The binder covers a mixed surface on its target: a helix lined with acidic side chains, a neighboring greasy patch, and a loop that carries a positive charge. The target is PqqD, the pyrroloquinoline quinone biosynthesis peptide chaperone from Pseudomonadota, and the binder is an antibody Fv made of VH and VL. Both the structures and the verdicts on binding here are computed from predicted complexes, not measured.

Target, PqqD: MDNESSAPDQPTLHRAFHVNSHYRLQWEEAQQCHVLLYPEGMVRLSATATEILQRCLEPVTLSALVTRLCAAFADAPADVIAQDVEEFVADALQQGWLVDAG
Starting Fv, VH then VL: VH: QVQLKESGPGLVAPSQSLSITCTVSGFSLTKNRVNWIRQPPGKGLEWLGMIFRKGAASYNSALKSRLSITKDNSKSQVFLKMNSLQTDDTARYYCARLASPHFGVDHFAYWGQGTLVTVSA VL: DIQMTQTTSSLSASLGDRVTISCRASHDIGGDLNWYQQKPDGTLKLLIYYADDLYSGVPSRFSGSGSGTDYSLTISNLEQEDVATYFCQQETLSRYTFGGGTKLEIK

Residues are numbered sequentially along each chain. In the starting model, VH faces the acidic helix: R33 forms salt bridges with target D84 and E87, R53 with E87 and D91, and K54 with E86. VH F103 packs on target T48, I52, D84 and F88. VL holds the loop, where D52 and D53 form salt bridges with target R44, while L93 packs on T48 and F73. This Fv is the first template. Each mutant is compared with the current template, which changes only when a mutant is favored over it.

**Mutant 1: VH M50W**

M50 sits in CDR-H2 and only grazes target D84. The edit replaces a flexible, medium-sized side chain with a large aromatic one. The mutant is strongly disfavored by the calculation, and the template stays. The model offers no reliable placement for W50, so no new contacts can be read. The likely problem is bulk, in a spot where the old residue had only a light touch.

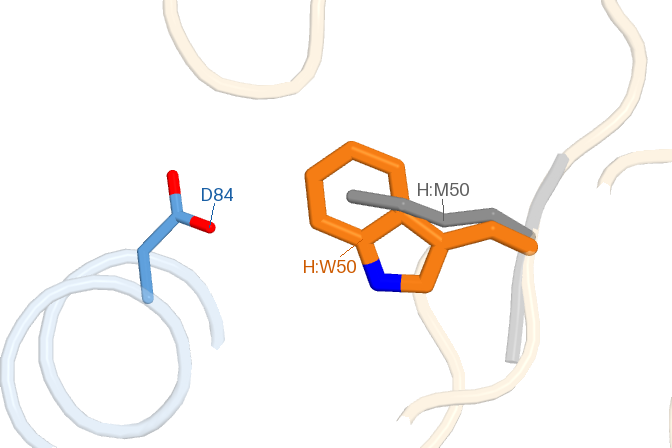
VH M50W, with the old side chain in gray, the new one in orange and target D84 in blue. Here and below, any dashes link polar atoms that lie close in one sampled model; the description keeps to bonds found in a majority of the models.

**Mutant 2: VH R33T and M50G**

R33, in CDR-H1, forms salt bridges with target D84 and E87. M50 lightly touches D84. The edits put a small polar residue at 33 and remove the side chain at 50. The pair is expected to be a much weaker binder, so the template is kept. Neither new residue is placed with confidence. Threonine carries no charge to answer the two acids, which probably matters, though the share owed to M50G is unknown.

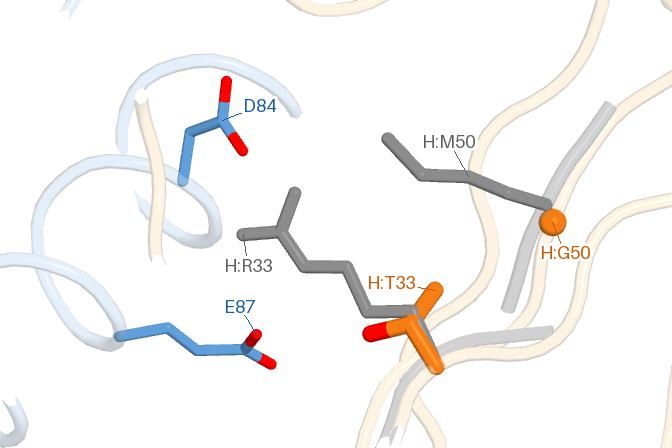
VH R33T, shown with target D84 and E87.

**Mutant 3: VH F52K and VL R95H**

F52 in CDR-H2 packs on target Q83, D84 and E87. R95 in CDR-L3 lies at the fringe, near D75 and A76. One edit trades an aromatic ring for a positive charge; the other trades arginine for the smaller, weakly basic histidine. Together they are predicted to be very harmful, and the template does not change. The new contacts cannot be read reliably. Lysine could in principle attract the nearby acids, but it gives up the ring's broad packing surface, which may be the greater loss.

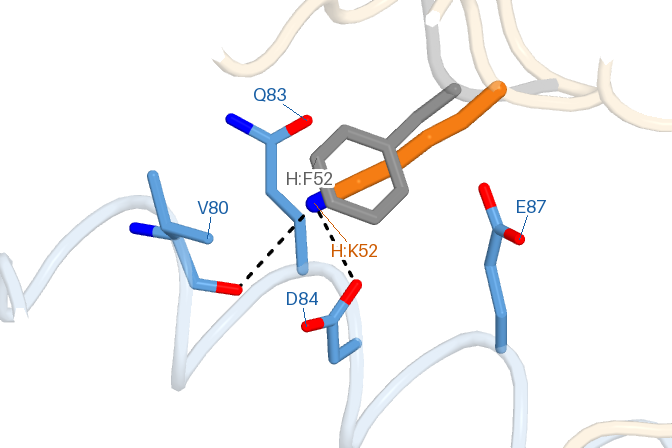
VH F52K, shown with target V80, Q83, D84 and E87.

**Mutant 4: VH R53A and F103I, VL D53N**

VH R53 is busy at target E87: it packs there, its backbone and side chain both hydrogen-bond to it, and it forms salt bridges with E87 and D91. VH F103 packs on T48, I52, D84 and F88. VL D53 forms a salt bridge with R44. The triple mutant is predicted to impair binding severely, and the template remains. No trustworthy pose shows what replaces these contacts. R53A and D53N each remove a charge that faced an opposite one, a plausible cause, but the three effects cannot be separated.

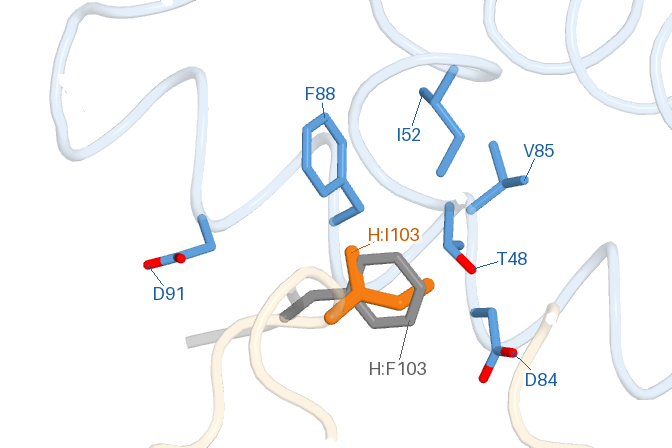
VH F103I, shown with target T48, I52, D84, V85, F88 and D91.

**Mutant 5: VH S58L and VL D53E**

VH S58 packs on target V80, and VL D53 pairs with R44. The edits give position 58 a larger, greasy side chain and lengthen the acid at 53 while keeping its charge. The mutant is disfavored by the calculation, so the template carries on. Its modelled contacts are too uncertain to interpret. Leucine should not dislike valine, and glutamate can still attract arginine, so nothing here explains the result.

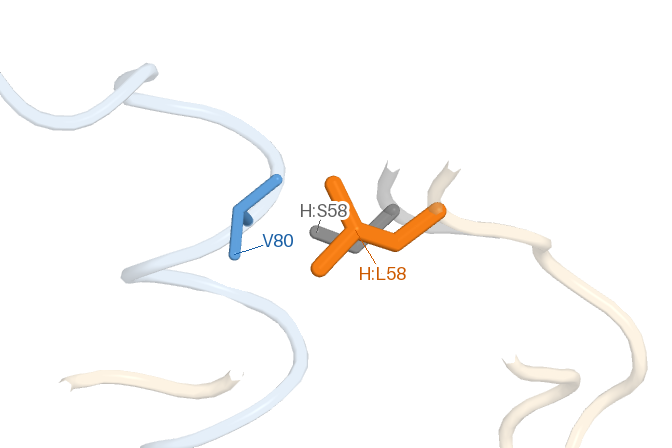
VH S58L, shown with target V80.

**Mutant 6: VH R33P and VL D53N**

R33 again brings its salt bridges to target D84 and E87, and VL D53 its salt bridge to R44. Both edits remove charge, one through proline and the other through the neutral amide asparagine. This is expected to be a far weaker binder, and the template holds. The new side chains have no dependable placement. The loss of charge pairing on both chains is a reasonable inference, without a way to divide the blame.

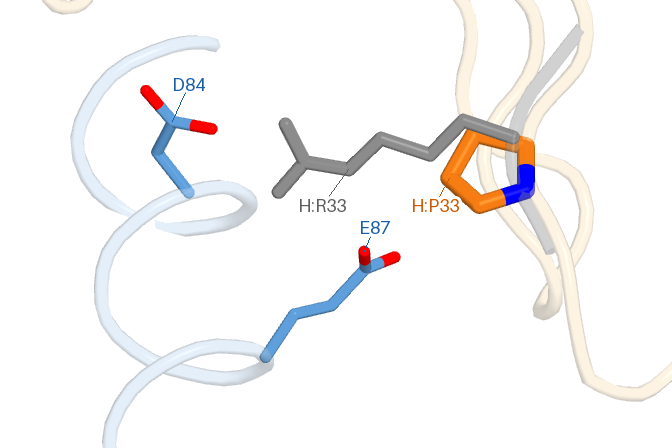
VH R33P, shown with target D84 and E87.

**Mutant 7: VL D53N**

Here D53N stands alone. D53, in CDR-L2, forms a salt bridge with target R44; asparagine is nearly the same size but neutral. The edit is predicted to be harmful, though less so than the R33P pair that contained it, and the template stays. N53 has no confidently modelled contacts. With size almost unchanged, the missing negative charge opposite R44 is the likeliest reason.

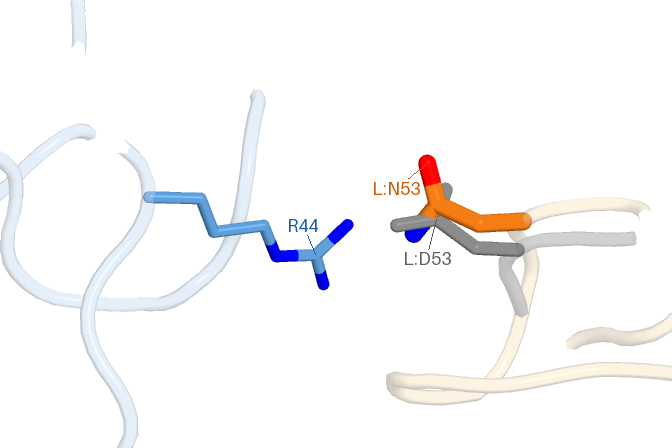
VL D53N, shown with target R44.

**Mutant 8: VH H102F, VL D32N and R95P**

VH H102 makes slight contact with target D91 and Q95. VL D32 packs on S46 and A47, and its side chain hydrogen-bonds to the backbone of A47. VL R95 sits loosely by D75 and A76. The edits bring an aromatic ring, a neutral amide and a proline. The combination is heavily disfavored by the calculation, leaving the template in place. With no reliable pose and three edits at once, the cause stays open.

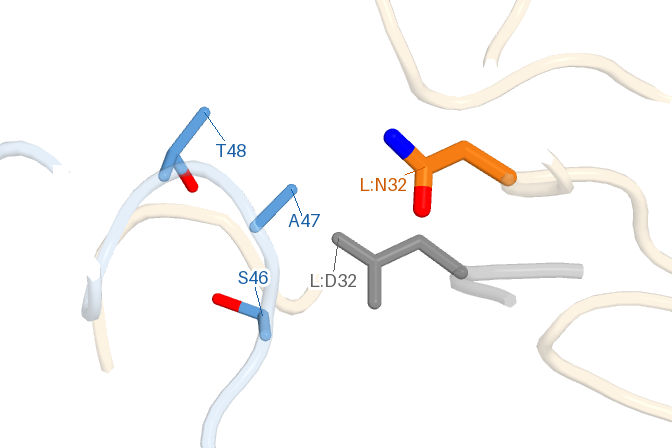
VL D32N, shown with target S46, A47 and T48.

**Mutant 9: VH R33I and S58G**

R33 forms salt bridges with target D84 and E87, while S58 packs on V80. The edits put a greasy side chain at 33 and strip the one at 58. The mutant is predicted to impair binding badly, so the template is unchanged. Its contacts cannot be assigned. Isoleucine offers two acids neither charge nor polarity, a probable part of the loss; S58G may add to it.

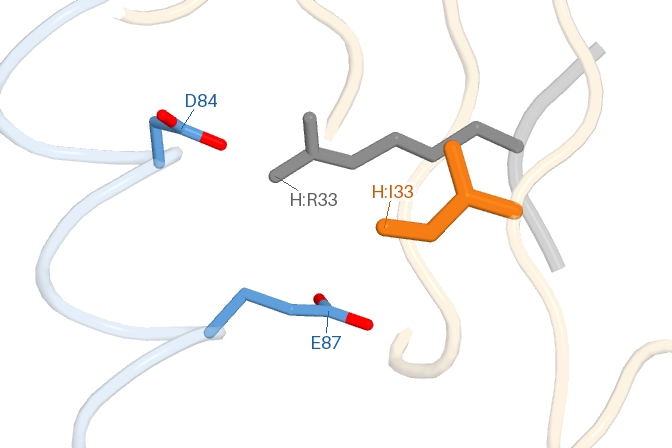
VH R33I, shown with target D84 and E87.

**Mutant 10: VH R33H and A57W, VL I29L**

R33 keeps its two acidic partners on the target. VH A57 has no steady contact there, and VL I29 only brushes A47. Histidine is smaller than arginine and mostly uncharged at neutral pH, tryptophan is far bulkier than alanine, and I29L is a mild swap. The set is expected to bind much more weakly, and the template persists. No confident contacts emerge. A weakened charge at 33 fits the result, but so does the added bulk at 57.

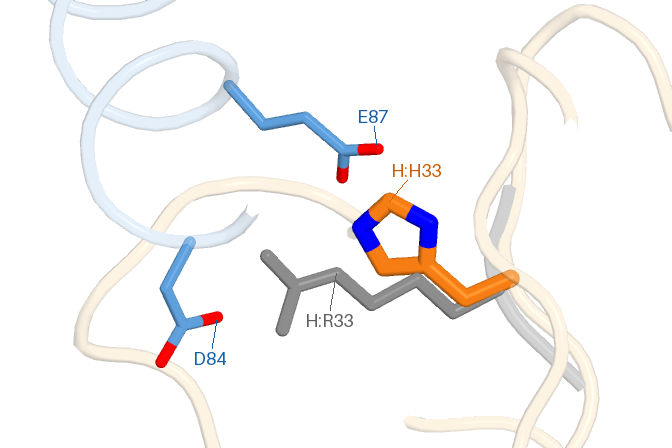
VH R33H, shown with target D84 and E87.

**Mutant 11: VH R53K and G104I**

R53 holds target E87 by packing, by backbone and side-chain hydrogen bonds, and by a salt bridge that also reaches D91. G104, in CDR-H3, barely meets S46. One edit keeps the positive charge on a different side chain; the other gives glycine's place a greasy one. The pair is favored by the calculation and becomes the new template. K53 keeps the backbone hydrogen bond and the packing on E87 but loses the salt bridges. I104 now packs on W97, and elsewhere VL S67 packs on Q32 and VL E91 hydrogen-bonds to T48. The greasy contact with W97 may outweigh what K53 gives up, though the edits were not tested apart.

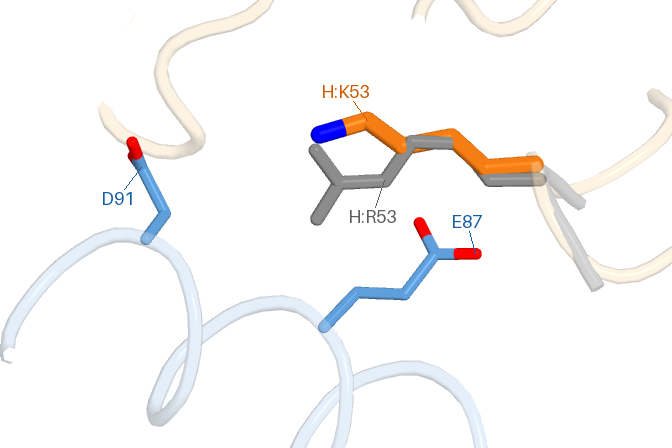
VH R53K, shown with target E87 and D91.

**Mutant 12: VH P101L and VL D52G**

VH P101 lightly touches target D91, and VL D52 forms a salt bridge with R44. The edits swap proline for leucine and remove the acidic side chain altogether. The mutant is predicted to be harmful, so the template from mutant 11 stands. L101 only skims Q95, and G52 has no steady contact. VL Y50 also loses its backbone hydrogen bond to R44, and VL S67 its packing on Q32. Losing the acid opposite R44 is the plainest explanation, though P101L may contribute.

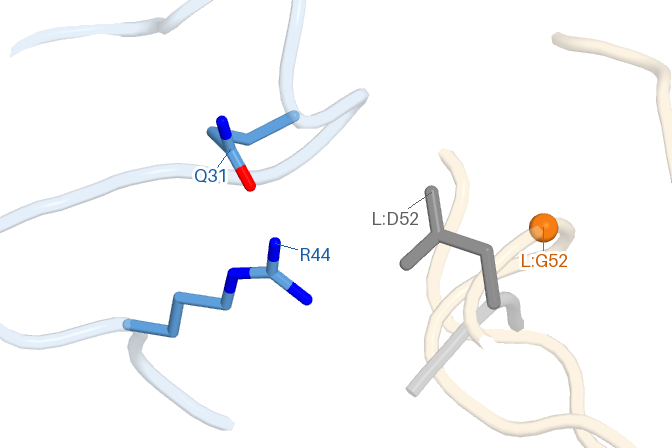
VL D52G, shown with target Q31 and R44.

**Mutant 13: VH F103I**

In the current template, F103 packs on target F88, and its backbone hydrogen-bonds to D91. The edit, seen earlier within a triple mutant, now stands alone and replaces the aromatic ring with a smaller, branched greasy side chain. It is predicted to improve binding, and the mutant becomes the template. I103 keeps both contacts and adds packing on E87. A more compact side chain may fit better here, but the change in contacts is too small to account for the gain with certainty.

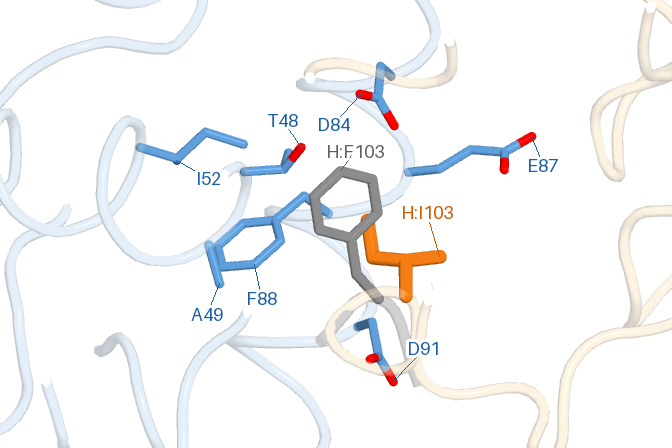
VH F103I, shown with target T48, A49, I52, D84, E87, F88 and D91.

**Mutant 14: VH R33K, VL G31K and D32P**

VH R33 still forms salt bridges with target D84 and E87. VL G31 is only marginally in touch with Q32, while VL D32 packs on S46 and A47 and hydrogen-bonds through its side chain to the backbone of A47. The edits preserve the charge at 33, add one at 31 and replace the acid at 32 with proline. The mutant is expected to be a much weaker binder, and the template stays. Its new contacts are not reliably modelled. Proline cannot supply the side-chain hydrogen bond of D32, one likely loss among three edits.

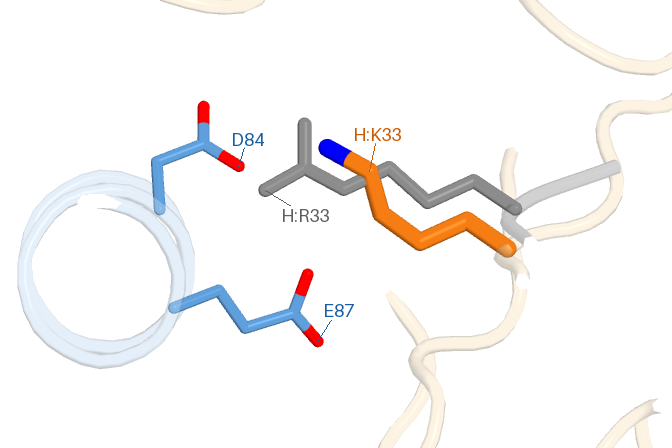
VH R33K, shown with target D84 and E87.

**Mutant 15: VH R33L and VL S94I**

R33 has its usual acidic partners on the target. VL S94 hydrogen-bonds to D84 through both backbone and side chain. Both edits install greasy side chains. The calculation strongly disfavors the pair, and the template is retained. No new contact can be trusted. Around D84, two polar partners give way to side chains that can neither pair with its charge nor hydrogen-bond to it, which fits the outcome.

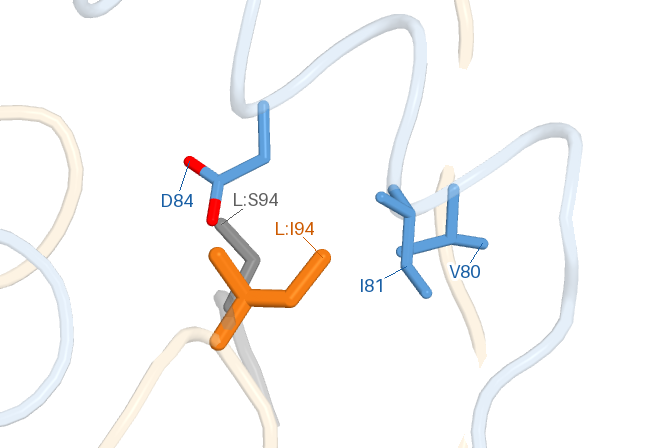
VL S94I, shown with target V80, I81 and D84.

**Mutant 16: VH R33K and D106Y**

R33 makes its salt bridges to target D84 and E87, and D106 in CDR-H3 hardly reaches S46. Lysine keeps the charge at 33, while tyrosine brings a large aromatic ring to 106. The mutant is predicted to impair binding, so the template continues. Yet K33 retains both salt bridges, Y106 packs on S46 and T48, and K53 gains a salt bridge with D91. Against this, H102 loses its hydrogen bond and packing at D91, and I103 its backbone hydrogen bond there. The bulk of Y106 may disturb CDR-H3, but the contacts do not settle the matter.

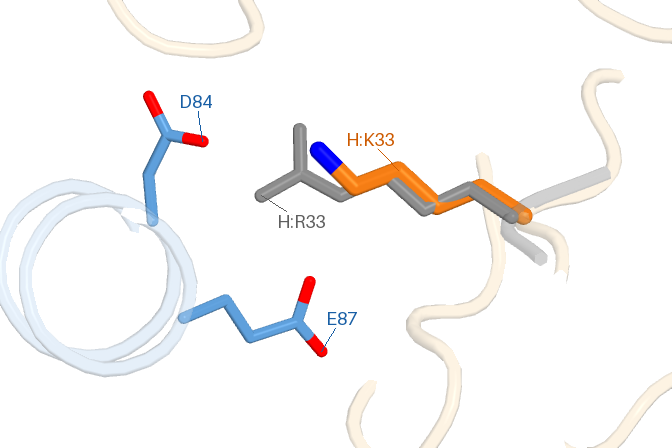
VH R33K, shown with target D84 and E87.

**Mutant 17: VH A56T and H102F, VL L93F**

VH A56 packs on target Q83. VH H102 hydrogen-bonds to D91 and packs on D91 and Q95. VL L93 packs on F73 and I81, with a backbone hydrogen bond to T48. The edits add a hydroxyl at 56 and aromatic rings at 102 and 93. The mutant is expected to be a stronger binder and becomes the template. T56 hydrogen-bonds to Q83, and F102 packs on F88, D91, A92, Q95 and W97. F93 keeps its backbone bond and spreads over T48, E51, I52, L69, F73, I81 and D84. K53 also gains a salt bridge with D91, though I103 loses its backbone bond there. Broad aromatic packing on a largely greasy patch is the likely benefit, with no way to rank the three edits.

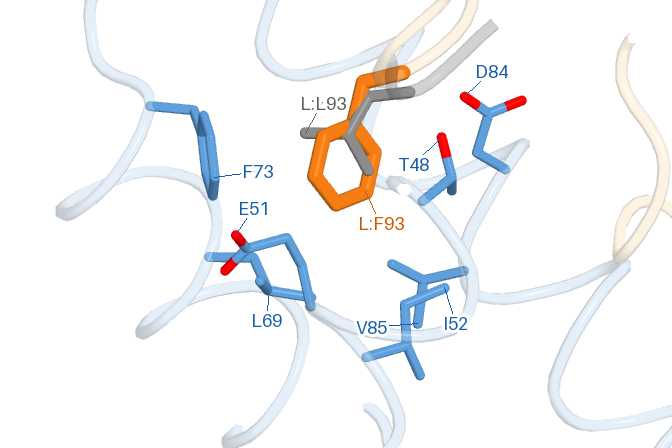
VL L93F, shown with target T48, E51, I52, L69, F73, D84 and V85.

**Mutant 18: VH A99P**

A99 lies in CDR-H3 without steady contact to the target. The edit puts a rigid proline in its place. It is disfavored by the calculation, and the template is unchanged. P99 touches nothing on the target either, but the whole pose shifts. P101 gains a backbone hydrogen bond to S46, and F102 packs on T48 and I52. In exchange, I104 loses its backbone bond to S46 and its packing on A49, and VL Y50 loses its side-chain hydrogen bond to the backbone of R44. Proline's rigidity may reshape the loop and so act indirectly.

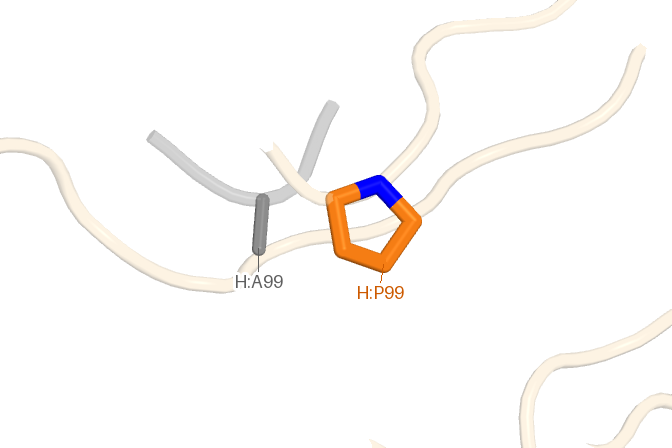
VH A99P, with the earlier binder laid onto the new pose and no target residue close enough to draw.

**The best design and what the target wants**

The best design is mutant 17, predicted to bind far more strongly than the starting Fv. It carries R53K, A56T, H102F, F103I and G104I in VH, and L93F in VL.

Final Fv, VH then VL: VH: QVQLKESGPGLVAPSQSLSITCTVSGFSLTKNRVNWIRQPPGKGLEWLGMIFKKGTASYNSALKSRLSITKDNSKSQVFLKMNSLQTDDTARYYCARLASPFIIVDHFAYWGQGTLVTVSA VL: DIQMTQTTSSLSASLGDRVTISCRASHDIGGDLNWYQQKPDGTLKLLIYYADDLYSGVPSRFSGSGSGTDYSLTISNLEQEDVATYFCQQETFSRYTFGGGTKLEIK

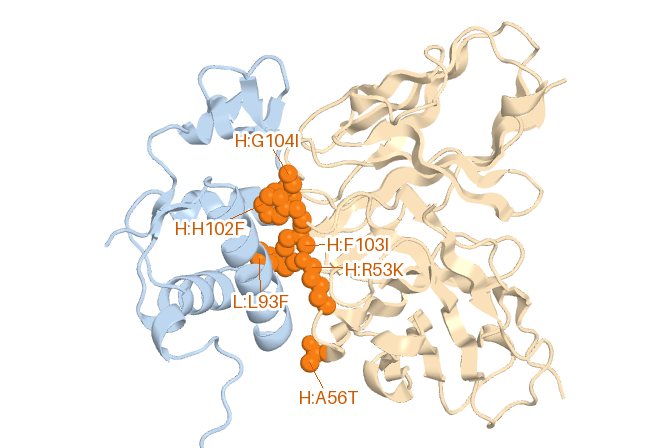
The whole final complex, with the target in pale blue, the binder in pale orange and the side chains that differ from the start as orange spheres.

The target's acidic helix calls for positive charge from VH. The predictions favor arginine at 33, facing D84 and E87: every mutant that replaces it is disfavored, although always alongside other edits, and even lysine, which can keep both salt bridges, has not helped. At 53, lysine is accepted in a favored pair, while K54 faces E86 and remains untested.

Target R44 asks for the opposite charge. VL D53 has the clearest support, because D53N is harmful by itself; D52 appears to play the same part, though it was changed only in a pair. VL D32 and S94 supply polar contacts to A47 and D84, and the mutants that replace them do poorly, again in combinations.

The greasy patch around I52, F73, F88 and W97 favors hydrophobic side chains that fit. Isoleucine at VH 103 is supported by a single edit in the improved template. Isoleucine at VH 104 and phenylalanine at VH 102 and VL 93 arrive in favored combinations, so their separate worth is unproven. H102F also appears in a disfavored triple, a reminder that context matters.

The predictions advise against tryptophan at VH 50 and proline at VH 99, both harmful as single edits. They also speak against trading charged or polar partners of D84, E87 and R44 for neutral or greasy ones. In short, they favor matching charge at the rim, filling the greasy patch with well-sized side chains, and leaving the shape of CDR-H3 undisturbed.